Side-chain swaps in a minibinder against enamine deaminase RidA

A glycine set within a helix, with no side chain to cover the backbone, is the most distinctive residue of this site on the Rhodospirillales enamine deaminase RidA. Strand and loop residues complete the surface, which faces two helices of an 88-residue minibinder. All structures and binding outcomes here are computed, not measured.

Target sequence: MTIHNPDSIAAPVGAYVHGLETAPGARILHVSGQIGMAKDGTIPAGTKAQSELVWQNIAEILASAGMEISDIVKMTAYLLGPEDLADYGAARTAALAGHKPTSTLIFVAGLVKPELRVEVEVVAAKA

Starting binder sequence: QDETEEELEREYQEKKEDFQDFAEEIMWILEWMEAEAEKNAKDDGDDGEDAREKLEKLRKLMKKAERKAKEMEEILREEEERRRRAHQ

At the start, binder Phe22 lies against that glycine, target Gly89. Binder Ile26, Ile29 and Leu30, also on the first helix, gather around target Leu85, while Lys64 and Lys68 on the second pair with target Asp87. Each mutant is built on, and compared with, the template, meaning the best design so far.

(1) When D21S/F22Y is applied, contact with the target should weaken. On the first helix, Ser21 gives up the aspartate's salt bridge to target Lys100 and only grazes Gly14 and Ala15. Tyr22 keeps the phenylalanine's contact with target Gly89 but not Ala90, which binder Lys68 also leaves. The added hydroxyl may suit this nonpolar patch poorly, although neither swap is tested alone. The template is unchanged.

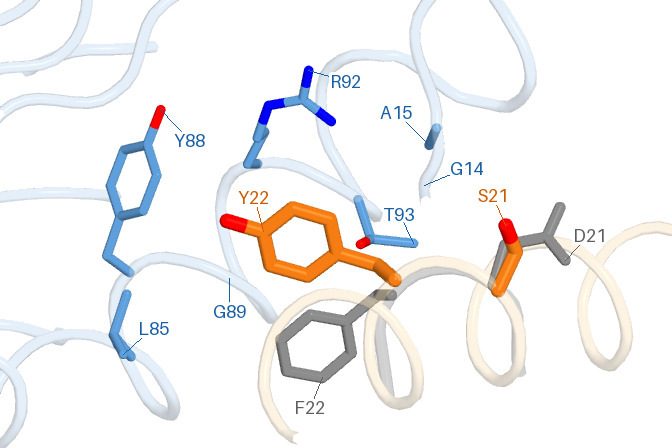
D21S/F22Y near target Gly14, Ala15 and Gly89, with old side chains in gray, new ones in orange and target residues in blue. Here and below, any dashes link polar atoms that lie close in one sampled model; the text follows the consensus of the predictions, so the two can differ.

(2) F22R/I26L on the target: probable large impairment. The mutant has no reliably modelled binding position, so its contacts cannot be read. In the template, Phe22 covers target Gly89 and Ala90, and Ile26 rests on Leu85. Arginine brings a flexible, charged chain to a nonpolar spot near target Arg92, a plausible cause, though leucine's different branching may also matter. Both swaps are dropped.

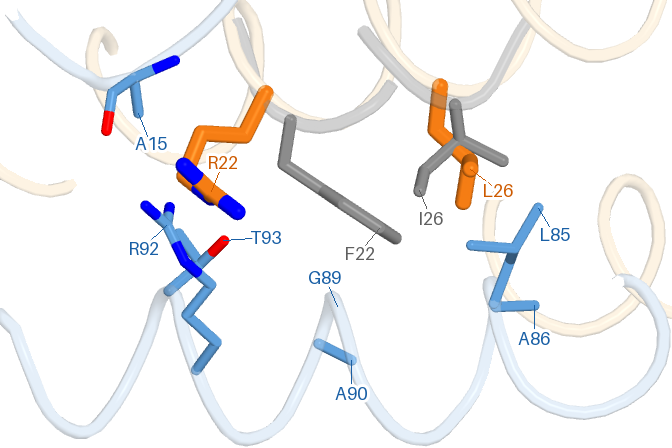
F22R/I26L overlaid on the template's pose, beside target Leu85, Gly89, Ala90 and Arg92.

(3) In the F22L/E24Q mutant, the predicted interaction with the target is much weaker, and the binder's placement is again uncertain. Glu24 only brushes target Val13 in the template, so suspicion falls mainly on the loss of Phe22. Leucine is hydrophobic but has no flat ring, which suggests that hydrophobicity alone is not enough over target Gly89. The template stands.

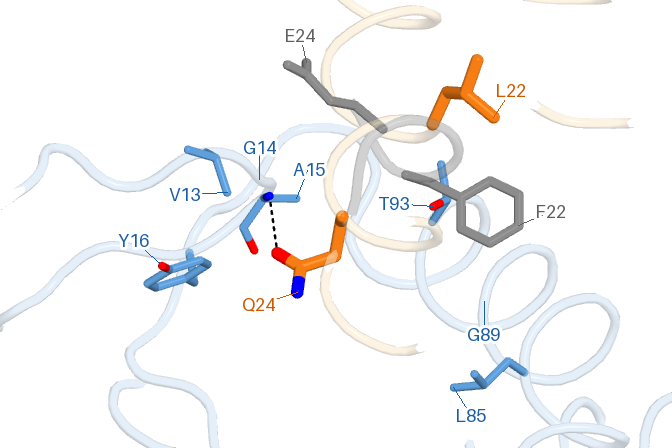
F22L/E24Q with target Val13, Leu85, Gly89 and Thr93.

(4) When E14K is applied, contact with the target should persist essentially unchanged. Glu14, early in the first helix, has no stable partner, whereas Lys14 donates a hydrogen bond to the backbone of target Ala97. Such a bond at the rim probably gains little over bonding to water. The swap is not kept.

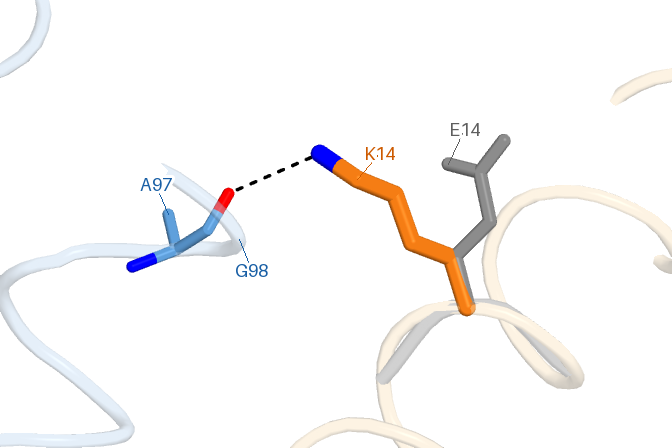
E14K beside target Ala97 and Gly98.

(5) N40K on the target: probably no real change. Position 40 of the first helix makes no lasting contact as either asparagine or lysine. The salt bridge from binder Asp21 to target Lys100 disappears in this model without evident cost, suggesting that it contributes little. The template keeps Asn40.

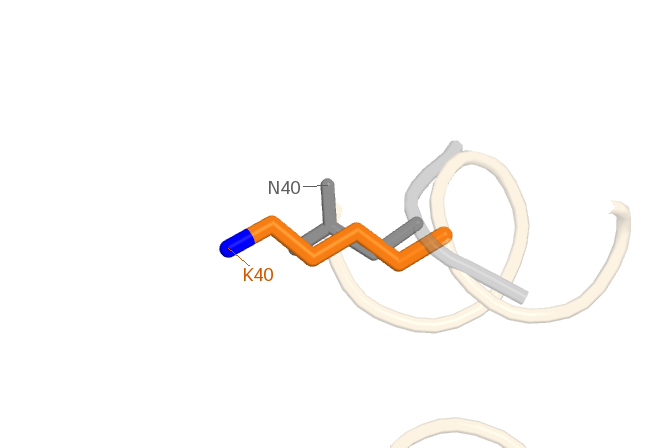
N40K, with no target residue near enough to be drawn.

(6) In the D21Y/L30F mutant, the modelled interaction is weakened. Tyr21 leans on target Lys100 in place of the salt bridge, and Phe30 reaches Pro82 as well as Leu85, which the leucine already touches. Elsewhere, binder Phe19 loses target Ala94, Lys64 loses its bridge to Asp87, and Lys68 loses Ala90. The larger rings may nudge both helices out of position. Neither is retained.

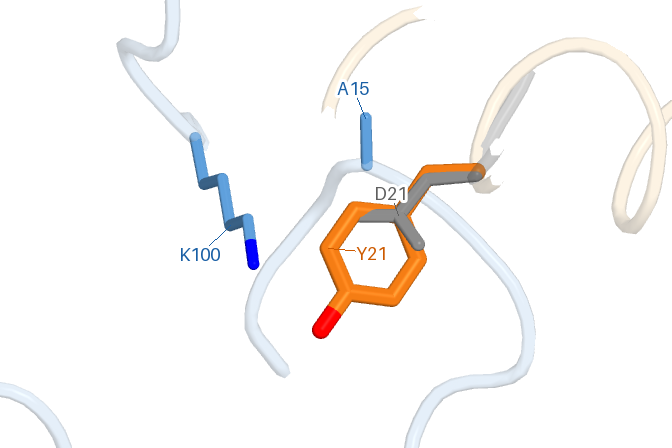
D21Y beside target Ala15 and Lys100.

(7) When D18L/F22K is applied, contact with the target should weaken sharply, and no dependable bound arrangement emerges. Leucine cannot make the side-chain hydrogen bond that Asp18 forms with the backbone of target Gly98, and lysine puts a charge where the Phe22 ring covers Gly89 and Ala90. The loss of the ring is the likelier cause, given mutants 2 and 3. The template stays.

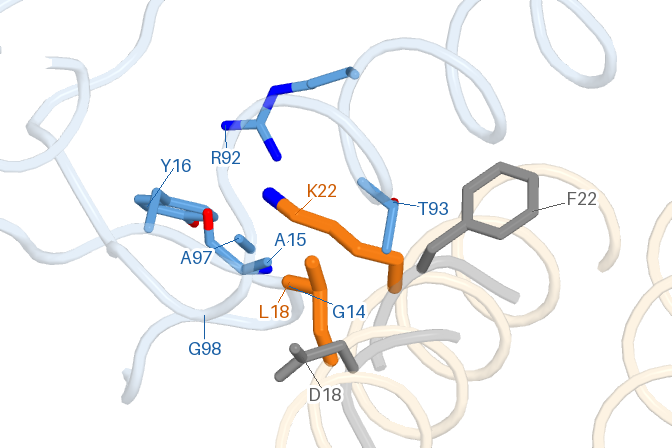
D18L/F22K overlaid on the template's pose, near target Arg92, Thr93, Ala97 and Gly98.

(8) W28A on the target: probably neutral. Trp28 of the first helix rests against target Val13, which alanine scarcely reaches, and the bridge from binder Asp21 to target Lys100 lapses again. Removing so large a ring with so little effect suggests that this loop contact is peripheral. Trp28 remains in the template.

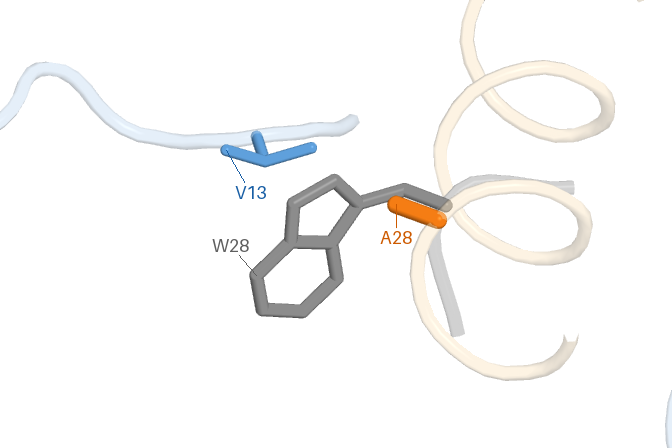
W28A beside target Val13.

(9) In the I29W mutant, the computed interaction is weakened. Ile29 sits against target Leu85, while Trp29 finds no stable contact at all. The rigid indole is probably too large for the space and turns away, leaving that hydrophobic contact unmade. The swap is discarded.

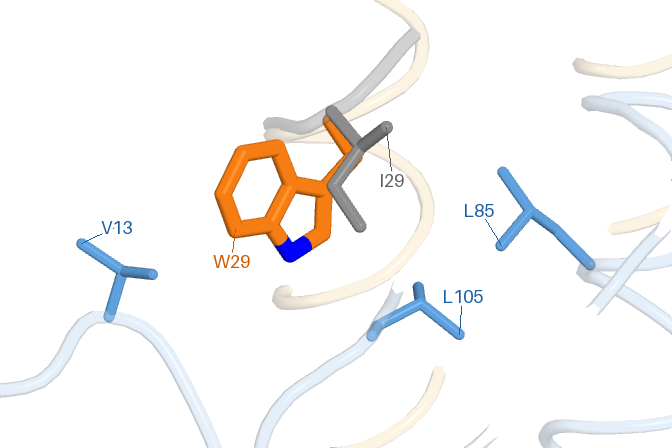
I29W with target Val13, Leu85 and Leu105.

(10) When F19V/M72Q is applied, contact with the target should strengthen. Phe19 spans target Ala90, Thr93 and Ala94, whereas Val19 only skims Thr93. On the second helix, Gln72 keeps methionine's contact with target Ala90 and adds hydrogen bonds to that residue's backbone and to Thr93. Binder Lys68 leaves Ala90, but Lys15 now meets target Ala97, and Asp18 lies against Gly98 and pairs with Lys100. Less bulk at 19 may let the first helix settle closer, or the new polar bonds may help; the two cannot be separated. This mutant becomes the template.

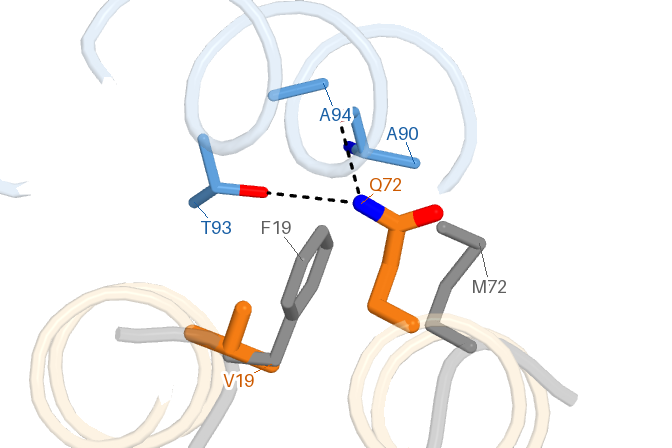
F19V/M72Q with target Ala90, Thr93 and Ala94.

(11) A23F on the target: probable improvement. Ala23 makes no lasting contact, but Phe23 extends from the first helix onto target Gly89 and Ala90, and binder Val19 now settles against Thr93. Glycine and alanine leave a shallow surface that a flat ring can plausibly cover well. The predicted gain comes even though binder Glu25 loses target Tyr16 and Gln72 loses its hydrogen bonds, so those bonds appear dispensable. A23F is carried forward.

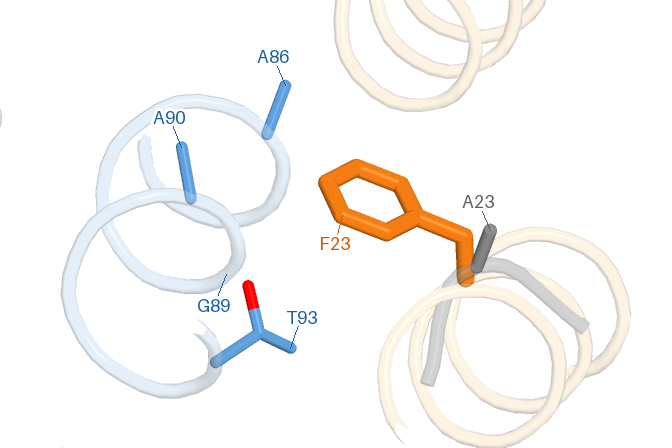
A23F with target Ala86, Gly89, Ala90 and Thr93.

(12) In the F23W/L58V mutant, the predicted interaction is greatly weakened. Trp23 adds target Ala86 to the phenylalanine's contacts, while Val58 on the second helix no longer reaches Pro82 as leucine does. Binder Gln72 regains its bond to the target Ala90 backbone and touches Thr93, but Phe22 loses Tyr88 and Thr93, and Lys15 loses Ala97. The larger ring may displace its neighbor Phe22, though the shortened residue 58 could share the blame. The template is retained.

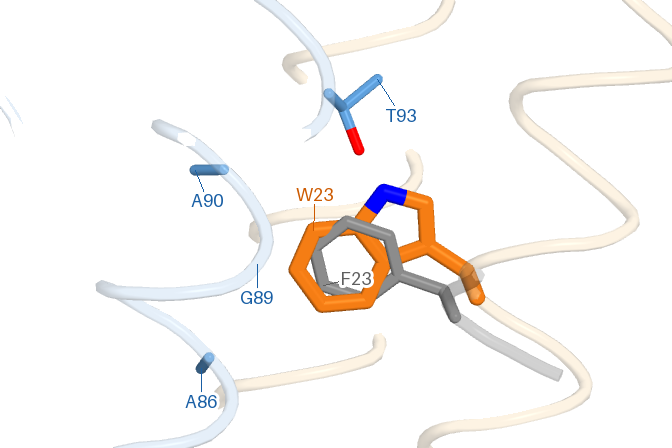
F23W with target Ala86, Gly89, Ala90 and Thr93.

(13) When F22D/L61M is applied, contact with the target should weaken. In the current template, Phe22 nestles among target Ala15, Tyr88, Gly89, Arg92 and Thr93. Asp22 still touches Ala15, forms a salt bridge with Arg92 and hydrogen-bonds to Thr93, but leaves Tyr88 and Gly89. Met61 on the second helix preserves leucine's contacts with target Pro82 and Glu83. Binder Lys68 regains target Ala90, while Lys15 loses Ala97, and Asp21 and Glu25 lose Gly14. Even well-matched polar bonds seem not to replace the ring. Neither swap is kept.

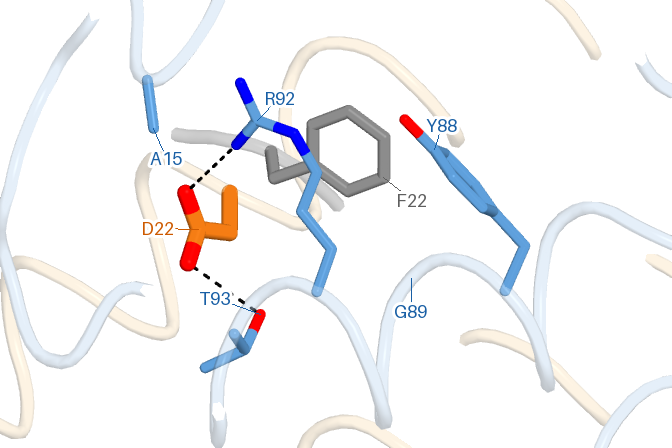
F22D among target Ala15, Tyr88, Gly89, Arg92 and Thr93.

(14) E25L/I29Q on the target: probable impairment. Leu25 abandons glutamate's contact with target Gly14 and hardly reaches Val13. Gln29 only grazes target Leu85 and Phe107, a hydrophobic pair that suits the template's isoleucine better than a polar amide. Binder Phe23 gains target Ala86, but Asp18 leaves Gly98 and Asp21 leaves Ala15 and Lys100. The result agrees with mutant 9 on the value of Ile29, although Leu25 may contribute. The template is unchanged.

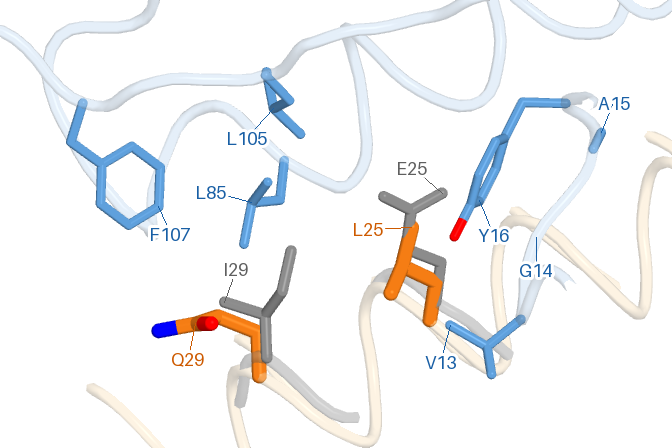
E25L/I29Q with target Val13, Gly14, Leu85 and Phe107.

(15) In the H87A mutant, the modelled interaction is preserved. Binder position 87, at the end of the second helix, has no stable target partner with either side chain. Binder Ile29 loses its contact with target Leu85 in this model, a distant change that the swap does not readily explain. The swap is not adopted.

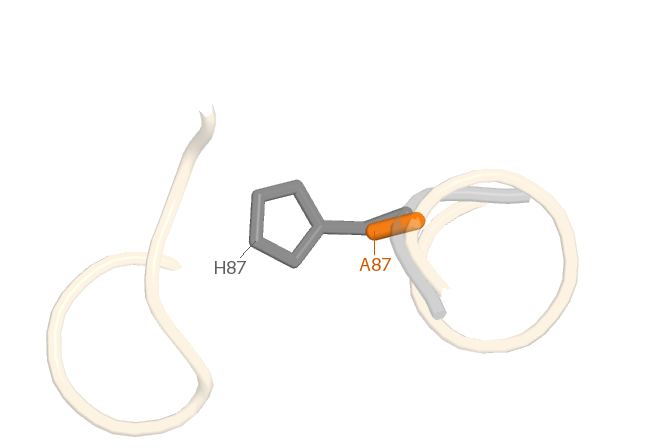
H87A, with no target residue within drawing range.

(16) When E14Y/E17L is applied, contact with the target should remain about the same. Tyr14 lies against target Gly98 and hydrogen-bonds to its backbone, where glutamate makes only glancing contact. Leu17 gives up the faint contact of Glu17 with target Lys100, and binder Val19 slips off Thr93. As in mutant 4, a new bond to this loop brings no net gain, perhaps because it is exposed to solvent. The template stands.

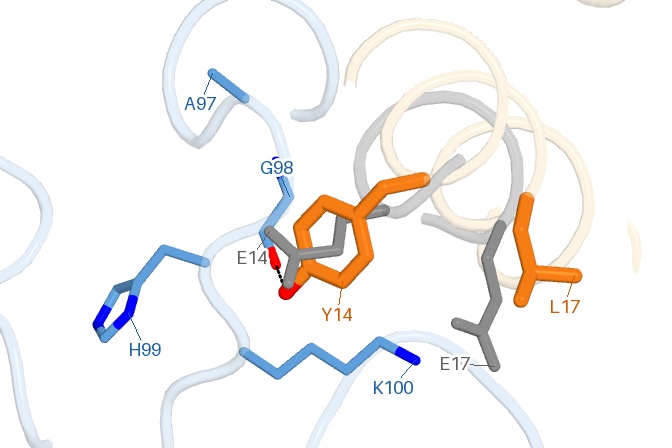
E14Y/E17L beside target Ala97, Gly98 and Lys100.

(17) V19L/I26F on the target: probable severe impairment. Leu19 touches target Thr93 just as valine does. Phe26 keeps isoleucine's contact with target Leu85 and spreads to Tyr88, Gly89 and Leu105. Binder Glu25 regains target Tyr16, but Phe22 loses Tyr88, Lys15 loses Ala97, and Asp21 loses Gly14. The new ring may compete with Phe22 for the same space, and added bulk at 19 could also interfere. Both swaps are dropped.

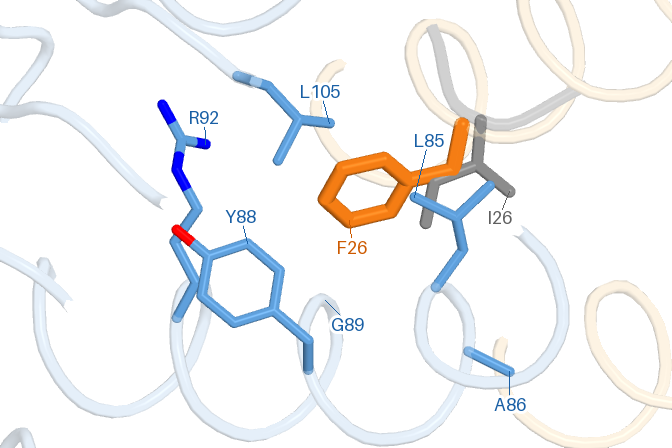
I26F with target Leu85, Tyr88, Gly89 and Leu105.

(18) In the D18G/K68V mutant, the predicted interaction is strengthened. Gly18 gives up aspartate's contact with target Gly98 and lies only loosely near Ala15 and Thr93. On the second helix, Val68 stays on target Ala86 but forfeits lysine's salt bridge to Asp87. The contacts do not account for the gain, although trimming two charged side chains might allow a closer fit or lower the cost of shedding water. This mutant becomes the template.

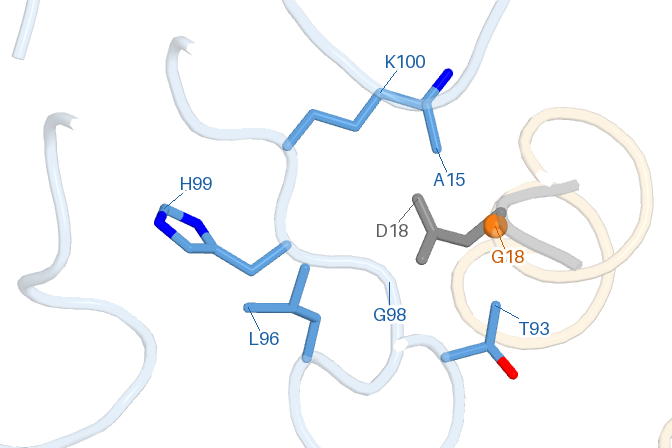
D18G with target Ala15, Thr93, Gly98 and Lys100.

The best design overall is mutant 18, which carries D18G/F19V/A23F/K68V/M72Q. It is predicted to bind far better than the starting design, and its interface is modelled with confidence.

Final binder sequence: QDETEEELEREYQEKKEGVQDFFEEIMWILEWMEAEAEKNAKDDGDDGEDAREKLEKLRKLMKKAERVAKEQEEILREEEERRRRAHQ

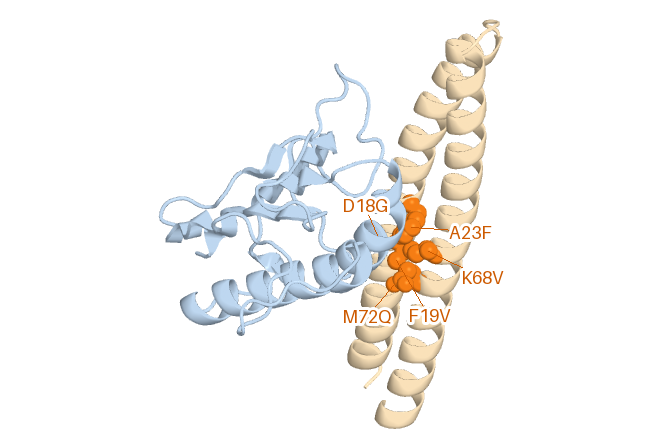
The final complex, with the target in pale blue, the binder in pale orange and side chains that differ from the start as orange spheres.

The predictions favor a binder that covers the target helix around Gly89 with two phenylalanines. Phe22 sits among target Ala15, Tyr88, Gly89, Arg92 and Thr93, and every mutant replacing it fares worse, though each carries a second swap. Phe23, over target Ala86 and Gly89, is the only swap that gives a predicted gain by itself. Alongside them, the favored design has mid-sized aliphatic residues, with Ile26, Ile29 and Leu30 on target Leu85, Met33 on Pro82 and Phe107, and Leu61 on Pro82 and Glu83.

Around this core, the predictions favor small residues at binder positions 18 and 19, valine at 68 and glutamine at 72, with the caution that these arrive in pairs. The final model retains salt bridges from binder Glu17 and Asp21 to target Lys100 and from Lys64 to Asp87, but extra polar bonds at the rim show little computed benefit. The changes to avoid are removing the ring at 22, putting tryptophan or a polar side chain at 29, and probably enlarging 23, 26 or 30, where the bulkier residues touch more of the target yet belong to mutants predicted to bind less well.